The starting design is a 93-residue minibinder against a leucine-responsive regulatory protein from Alphaproteobacteria.

Target sequence: MDDLDLKILRILQSDSRMTVAEIGKQVGLSSSPCWKRINKLTKDKIIIKHTAILNQKKLGYNLIAFVSIKTANHSEGWLKNFSKKISLMQEVIEFYRMAGDVDYMLKVIVRDIEQYDSFYKKIIEIEGLKEVSSRFSMEMIKNDISVPI

Starting design: SKSSRRRRLFEHTRTPEGDGQPVGVQLIIRLVKAKSDDEIDAVAKELAEADYTEDDLKLFQKGFLNLAKNKGIDEKKAKKKLKKLLKAVKAAQ

Backbone model:
Amino acid sequence: MDDLDLKILRILQSDSRMTVAEIGKQVGLSSSPCWKRINKLTKDKIIIKHTAILNQKKLGYNLIAFVSIKTANHSEGWLKNFSKKISLMQEVIEFYRMAGDVDYMLKVIVRDIEQYDSFYKKIIEIEGLKEVSSRFSMEMIKNDISVPI
Amino acid sequence: SKSSRRRRLFEHTRTPEGDGQPVGVQLIIRLVKAKSDDEIDAVAKELAEADYTEDDLKLFQKGFLNLAKNKGIDEKKAKKKLKKLLKAVKAAQ
């Protein structure tokens, strides 16, 4: 990956609807070599997918919670089933296994406190949990999904 | 000291076999459902006993107004109920 590839990636992170010709013009390439570079970046899994970024507040999703979990069960089978169950919950938009004294961290997006309560009740029905703790976001000061290239 | 330390309004650290969710979550839901001044005063008493920052109180107020809106409660009525609650909280402190 060279400096031209990085320039292409910066443009795509900012506005992925630009045509190959427009991207090429900005980086000093004609359409064919620009297209070839983009296609290689996609084949190499540097470009994973194209998606829209939505305004969650305007869609009525007014509450973000960060949920930490400590588990009592550490068997491989239990952990696989737990991870699968959590991964299927639409409210969970980020799911991390943690180092330290907390085993998992979830980023949860819901419409309101009642929807959070319903989500919480689904979580505590899972056997083998030791502790479930929540922190609520007051303000999204920065939510930049761009890779800092 | 450590034996009677009030939990912070929106902090929760374990899963008891009962309802272990943050106090603020339960209080918002109860306030939305409250129909009498006695019920509002009960919520106010528990809120006054909680440990909270200005930001915790802002979260409580925003959370209540948002839930009330989603439940179809008139905005003026919701704000009036919230004002009653906050007055009762100050009186209980």
């Amino acid at each position: 990956m060279d400096d031209l590839d990085l320039k292409i990636l910066r443009i795509l992170q900012s506005d992925s609807r630009m045509t190959v010709a427009e991207i090429g013009k900005q980086v000093g390439l004609s359409s064919s070599p620009c297209w070839k570079r983009i296609n290689k970046l996609t084949k190499d899994k540097i470009i994973i997918k194209h998606t829209a970024i939505l305004n969650q507040k305007k869609l009525g999703y007014n509450l973000i919670a960060f949920v930490s979990i400590k588990t009592a069960n550490h068997s491989e089978g239990w952990l696989k089933n737990f991870s699968k169950k959590i991964s299927l919950m639409q409210e969970v938009i980020e799911f991390y296994r943690m180092a330290g004294d907390v085993d998992y961290m979830l980023k949860v997006i819901v419409r309101d406190i009642e929807q959070y309560d319903s989500f919480y009740k689904k979580i505590i029905e899972i056997e083998g949990l030791k502790e479930v703790s929540s922190r609520f976001s007051m303000e999204m000061i920065k939510n930049d999904i761009s890779v800092p290239i | 000291s450590k034996s009677s330390r009030r939990r912070r309004l929106f902090e929760h650290t374990r899963t008891p076999e009962g309802d272990g969710q943050p106090v603020g979550v339960q209080l918002i839901i109860r306030l939305v459902k409250a129909k009498s001044d006695d019920e509002i005063d009960a919520v106010a008493k528990e809120l006054a006993e909680a440990d909270y920052t200005e930001d915790d109180l802002k979260l409580f107020q925003k959370g209540f107004l948002n839930l009330a809106k989603n439940k179809g409660i008139d905005e003026k009525k919701a704000k009036k109920k919230l004002k009653k609650l906050l007055k009762a909280v100050k009186a209980a402190q």

The binder's strand 1 pairs with a target strand, H12 making a backbone hydrogen bond with the target's S134. Just before it, binder F10 rests on target F136, and binder E11 forms a salt bridge with target R135. Helix 2 of the binder lays V25, I28 and I29 against the target helix bearing I113, Y116 and D117. Helix 4 sets L59 against the target's F136 and M138, then makes polar contacts through N66, N70 and K71. All structures and outcomes here are computed, with no assay behind them.

Each variant is made from the working design, the best so far, and compared with it.

## Variant 1: D55E

D55E leaves the predicted association with the target about the same. On binder helix 4, aspartate and the longer glutamate both just graze the target's M138. Elsewhere, binder Q21 loses its hydrogen bond to target D117 at no evident cost. The edit is not kept.

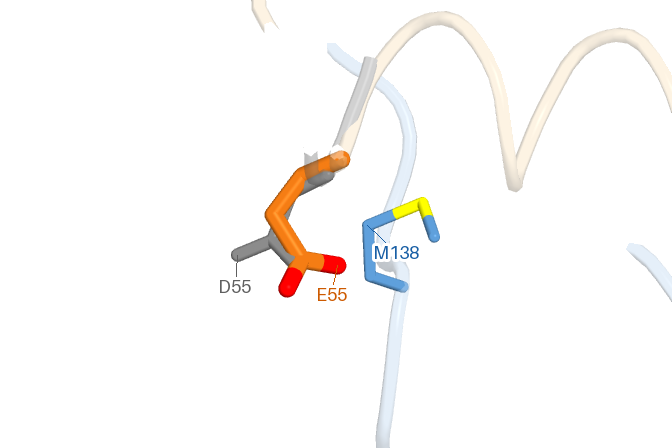
D55E beside target M138, with the old side chain gray, the new one orange and target residues blue. Only one of the repeated predictions is pictured each time, with dashes for its possible hydrogen bonds; the text follows the consensus of the predictions, so the two can differ.

## Variant 2: H12I

Carrying H12I, the binder is predicted to bind worse. Isoleucine keeps the contact with target Y120 and the strand pairing with S134, but the hydrogen bond from this position's backbone to target S133 disappears. The branched side chain may shift the strand. New contacts, from binder F10 to target I113 and binder R14 to the backbone of target I124, do not compensate, so H12 stays.

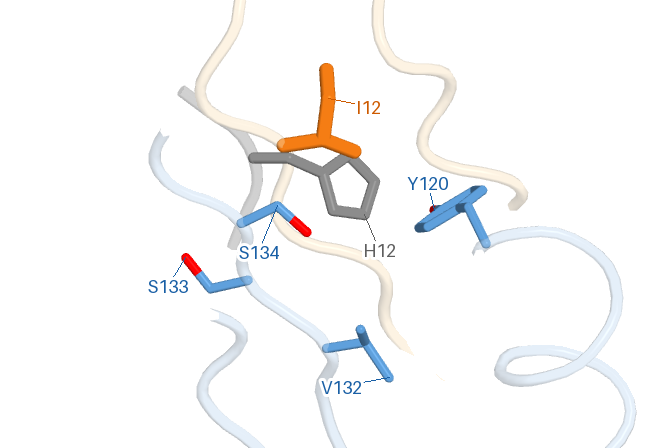
H12I with target Y120, V132, S133 and S134.

## Variant 3: G18F

G18F makes no real difference to predicted binding. This loop glycine only brushes the target's I124, and phenylalanine finds no lasting contact. A large hydrophobic group probably offers little without a surface to lie against. Glycine is retained.

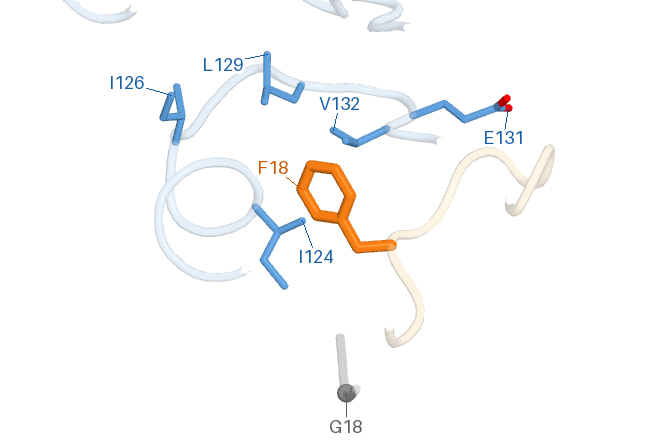
G18F near target I124, L129 and V132, with the old binder laid onto the new pose.

## Variant 4: F10Y and K71Y

With F10Y and K71Y, predicted binding is far weaker. No reliable pose emerges, so the new contacts cannot be read. The first edit adds a hydroxyl to the ring that lay against target F136, and the second removes the charge that paired helix 4 with target E114. Either could be responsible, and both are discarded.

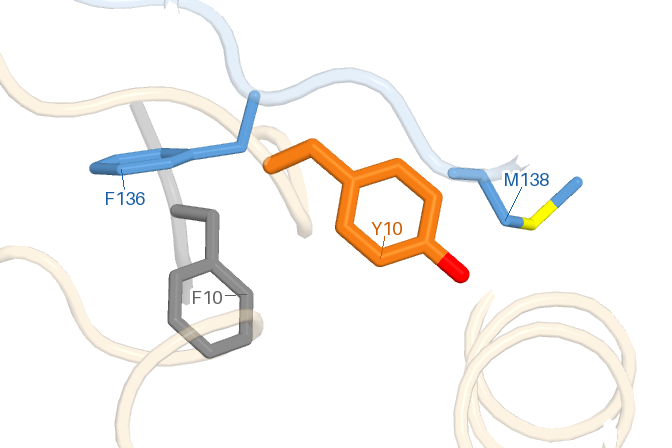
F10Y with target F136 and M138.

## Variant 5: T15R and K81I

The prediction places T15R with K81I below the working design. At binder loop position 15, threonine and arginine both skim the target's K130, while position 81, on helix 5, has no stable target contact before or after. Arginine near lysine could be repulsive, but the contacts do not explain the loss. Neither edit is kept.

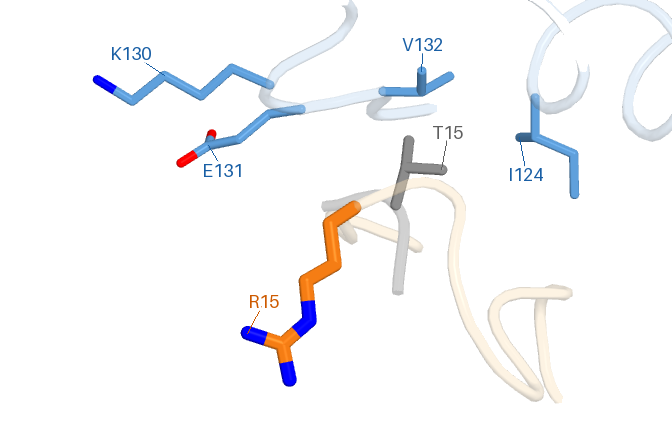
T15R with target I124, K130, E131 and V132.

## Variant 6: I28T and I29M

Together, I28T and I29M weaken the predicted association. Both isoleucines, on binder helix 2, lie against the target's I113. T28 keeps that contact but is smaller and more polar, while M29 loses it and retains only target D117. Poorer hydrophobic cover of I113 is a possible cause, though the edits cannot be separated. Both isoleucines stay.

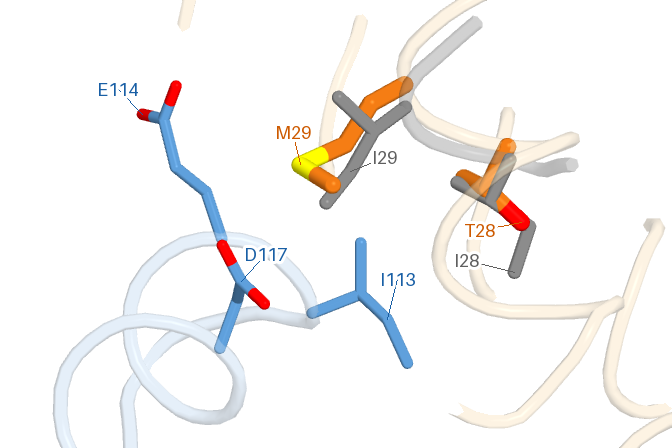
I28T and I29M with target I113, E114 and D117.

## Variant 7: L59K

With L59K, the binder is expected to bind less well. Leucine on helix 4 touches both F136 and M138 of the target, whereas lysine reaches only M138. A charged side chain probably suits this nonpolar patch poorly. Binder Q21 also loses its bond to target D117, but that was harmless in variant 1. The edit is dropped.

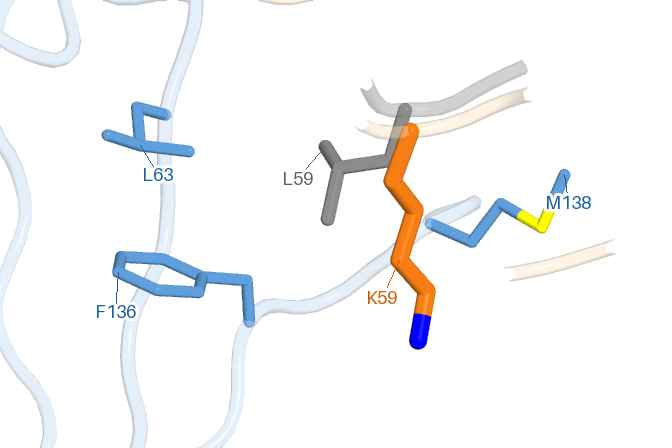
L59K with target L63, F136 and M138.

## Variant 8: V25I

V25I leaves modelled binding essentially unchanged. Binder V25 nestles among the target's I113, Y116, D117 and F136. Isoleucine gives up F136 and holds the others, while binder Q21 gains contact with target K121. The site seems to tolerate an extra carbon without rewarding it, and valine remains.

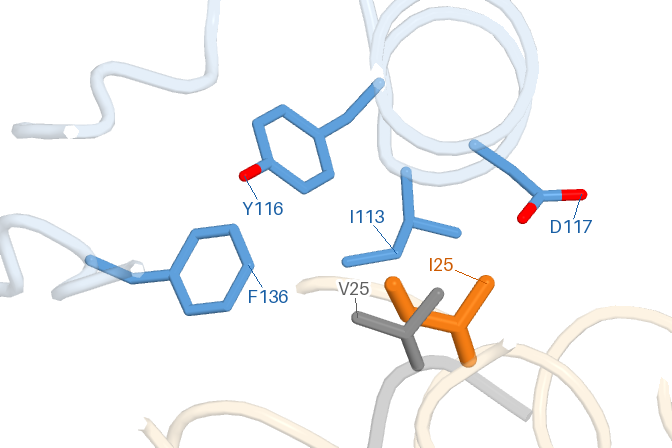
V25I with target I113, Y116, D117 and F136.

## Variant 9: F10M and G63Q

With F10M and G63Q, predicted binding improves. Methionine preserves the binder loop's contact with target F136. On helix 4, glycine had no consistent target contact, but glutamine hydrogen bonds to the backbone of the target's N62 and leans on the target's L63. It also favors helices more than glycine does. These gains make G63Q the likelier contributor, although neither edit is tested alone. Both enter the working design.

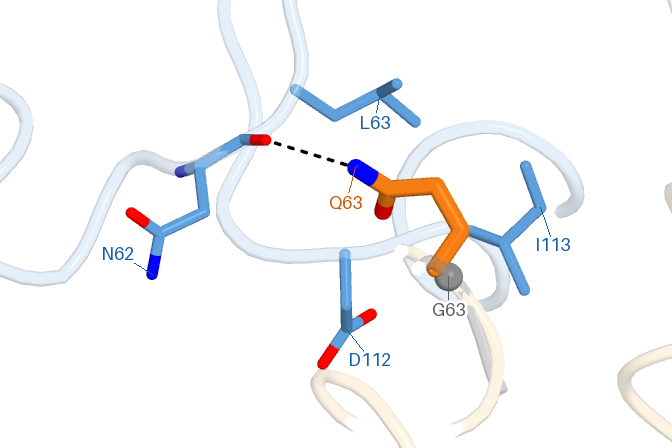
G63Q with target N62, L63, D112 and I113.

## Variant 10: V25M and I29M

V25M with I29M is predicted to fall below the new working design. Binder M25 loses target F136, as does binder M10. M29 touches target D117 and also I113, which I29 misses in the current pose, so lost I113 contact cannot be a general explanation for methionine here. Uncovering F136 may matter, or flexible side chains may fit helix 2 less snugly than branched ones. Both edits are set aside.

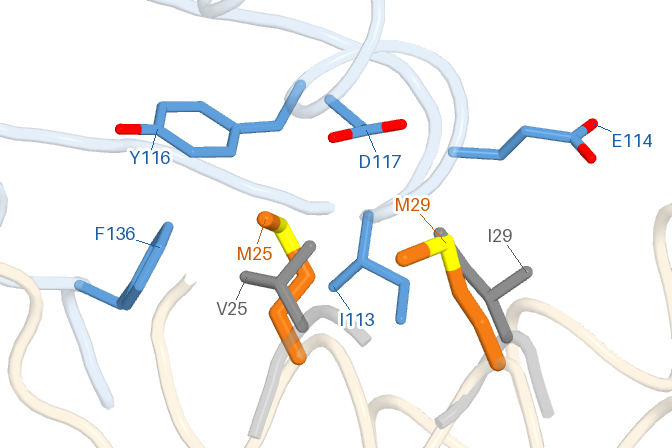
V25M and I29M with target I113, Y116, D117 and F136.

## Variant 11: N66L

N66L greatly weakens the predicted association, and the complex can no longer be modelled with confidence. On binder helix 4, N66 lies against the target's N62 and hydrogen bonds both to it and to the backbone of target R111. Leucine is similar in size but its side chain cannot make these bonds, which suggests that they anchor the helix. Asparagine stays.

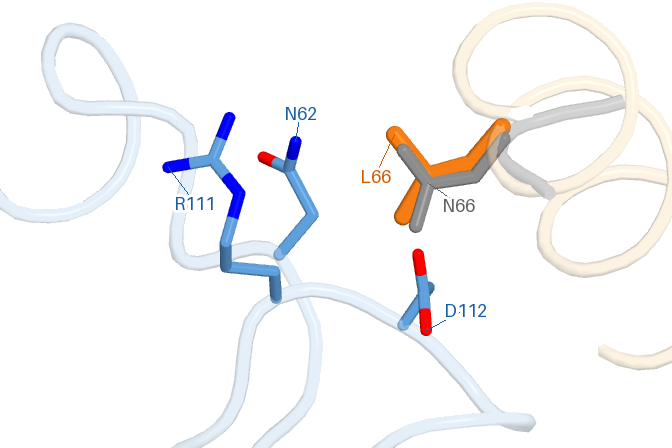
N66L with target N62, R111 and D112, the variant laid onto the earlier design's pose.

## Variant 12: E11Q and E17D

Carrying E11Q and E17D, the binder is predicted to bind much like the working design. Q11 still lies along the target's R135 but forms no salt bridge, and loop residue 17 loses a glancing contact with target L129. Meanwhile, binder P16 meets target K130, and binder I29 and Q63 meet target I113. The salt bridge appears dispensable, unless these gains mask its loss. The edits are not adopted.

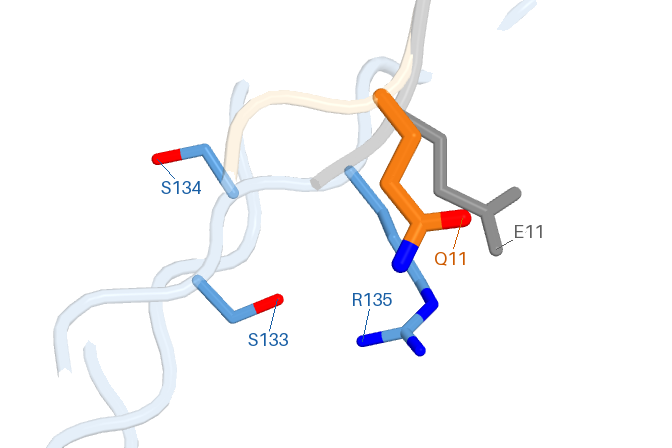
E11Q with target S133, S134 and R135.

## Variant 13: L59F

L59F makes predicted binding no different. Phenylalanine keeps the contacts with target F136 and M138 and adds target L63, while binder I29 and Q63 again reach target I113. Taken with L59K, this suggests that the position needs hydrophobic character but gains little from extra bulk. Leucine is retained.

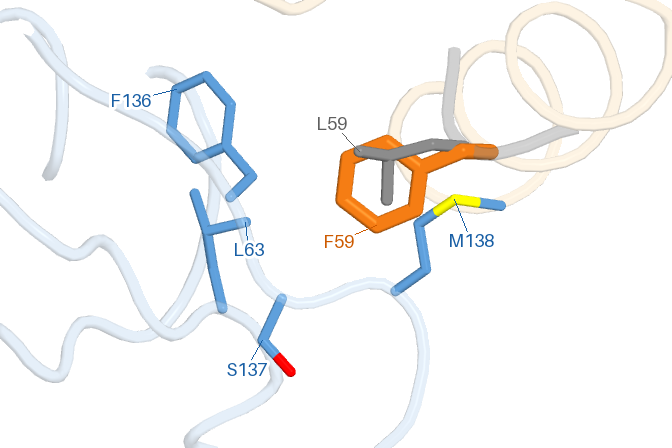
L59F with target L63, F136, S137 and M138.

## Variant 14: R14W

With R14W, the binding prediction improves. Arginine on binder strand 1 only grazes the target's E131. Tryptophan settles among the target's Y120, I124, L129, E131 and V132, and its backbone hydrogen bonds with that of V132. Binder P16 and P22 also gain contact with target K130 and Y120, respectively. The broad ring probably fills a largely hydrophobic hollow and steadies the extended strand pairing. R14W joins the working design.

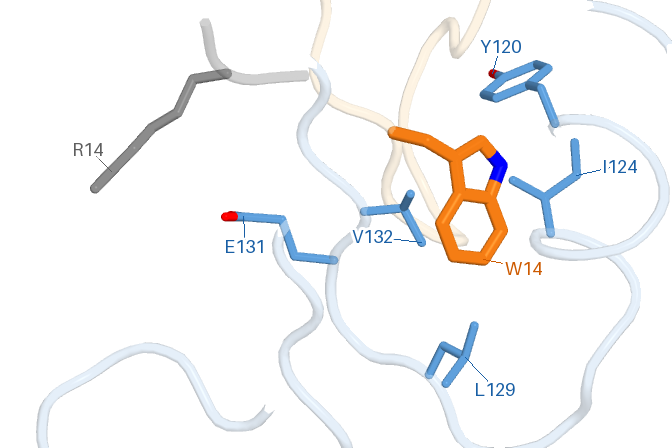
R14W with target Y120, I124, L129, E131 and V132, the old binder laid onto the new pose.

## Variant 15: G20W and V25R

The computation puts G20W with V25R below the working design. The backbone of binder G20 hydrogen bonds to target Y120, but tryptophan has no steady partner. R25 gains Y120 and a salt bridge with target D117 while losing F136, a loss that V25I tolerated. Binder W14 also slips from target L129, and binder P22 from Y120. A disturbed loop or a crowded charge could each be the cause. Neither edit is kept.

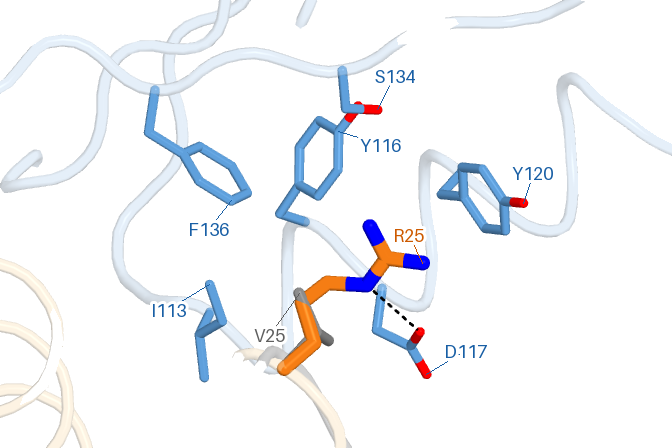
V25R with target I113, Y116, D117, Y120 and F136.

## Variant 16: T15S and I29V

T15S and I29V together weaken the predicted association. Binder T15 brushes the target's K130 and E131, and serine only K130. V29 loses target D117 and scarcely reaches I113, while binder W14 again loses target L129. Each edit removes a carbon and may loosen the fit, though their shares are unknown. Both are discarded.

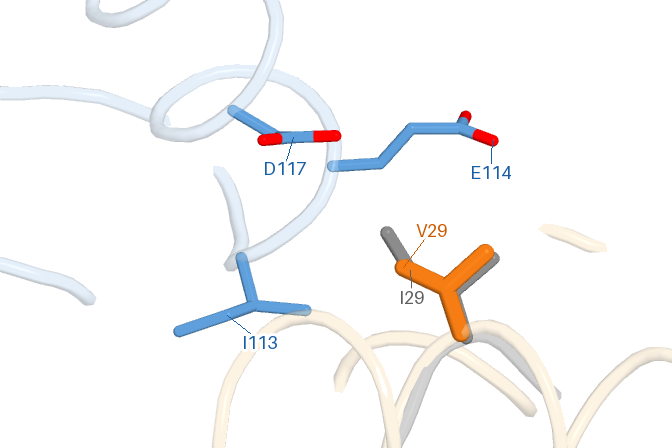
I29V with target I113, E114 and D117.

## The resulting design

The best design comes from variant 14 and carries F10M, R14W and G63Q. Its interface is modelled with confidence, and its predicted binding is far better than that of the starting design.

Final sequence: SKSSRRRRLMEHTWTPEGDGQPVGVQLIIRLVKAKSDDEIDAVAKELAEADYTEDDLKLFQKQFLNLAKNKGIDEKKAKKKLKKLLKAVKAAQ

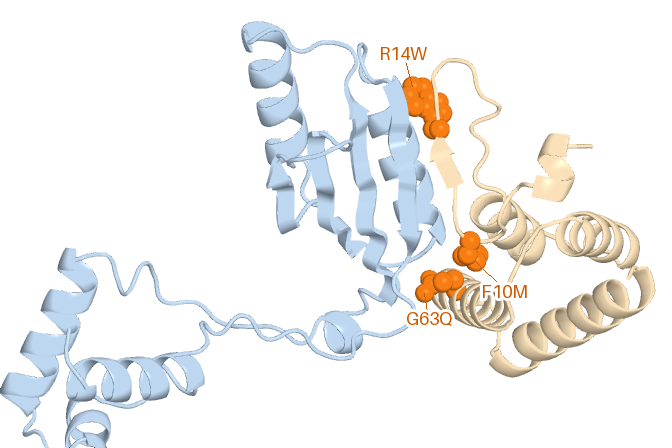
The whole final complex, with the target pale blue, the binder pale orange and side chains that differ from the start as orange spheres.

## What this target wants

The predictions favor a binder strand paired with the target's V132 and S134, with histidine at binder position 12 and tryptophan at 14, reaching the hollow by target Y120, I124 and L129. On helix 4, they favor asparagine at 66 and probably glutamine at 63, both hydrogen bonding near target N62. Position 59 suits leucine or phenylalanine against target F136 and M138. On helix 2, valine or isoleucine at 25 and isoleucines at 28 and 29 cover target I113, though the evidence for 28 and 29 comes only from paired edits.

The predictions argue against leucine at binder position 66, isoleucine at 12, lysine at 59 and the combination of tyrosines at 10 and 71. Every variant that replaces I29 also fares worse. Extra bulk at marginal positions such as 18 and 55 brings no predicted benefit, and a new salt bridge does not guarantee one. The favored additions reach unused target surface while preserving the existing hydrogen bond anchors.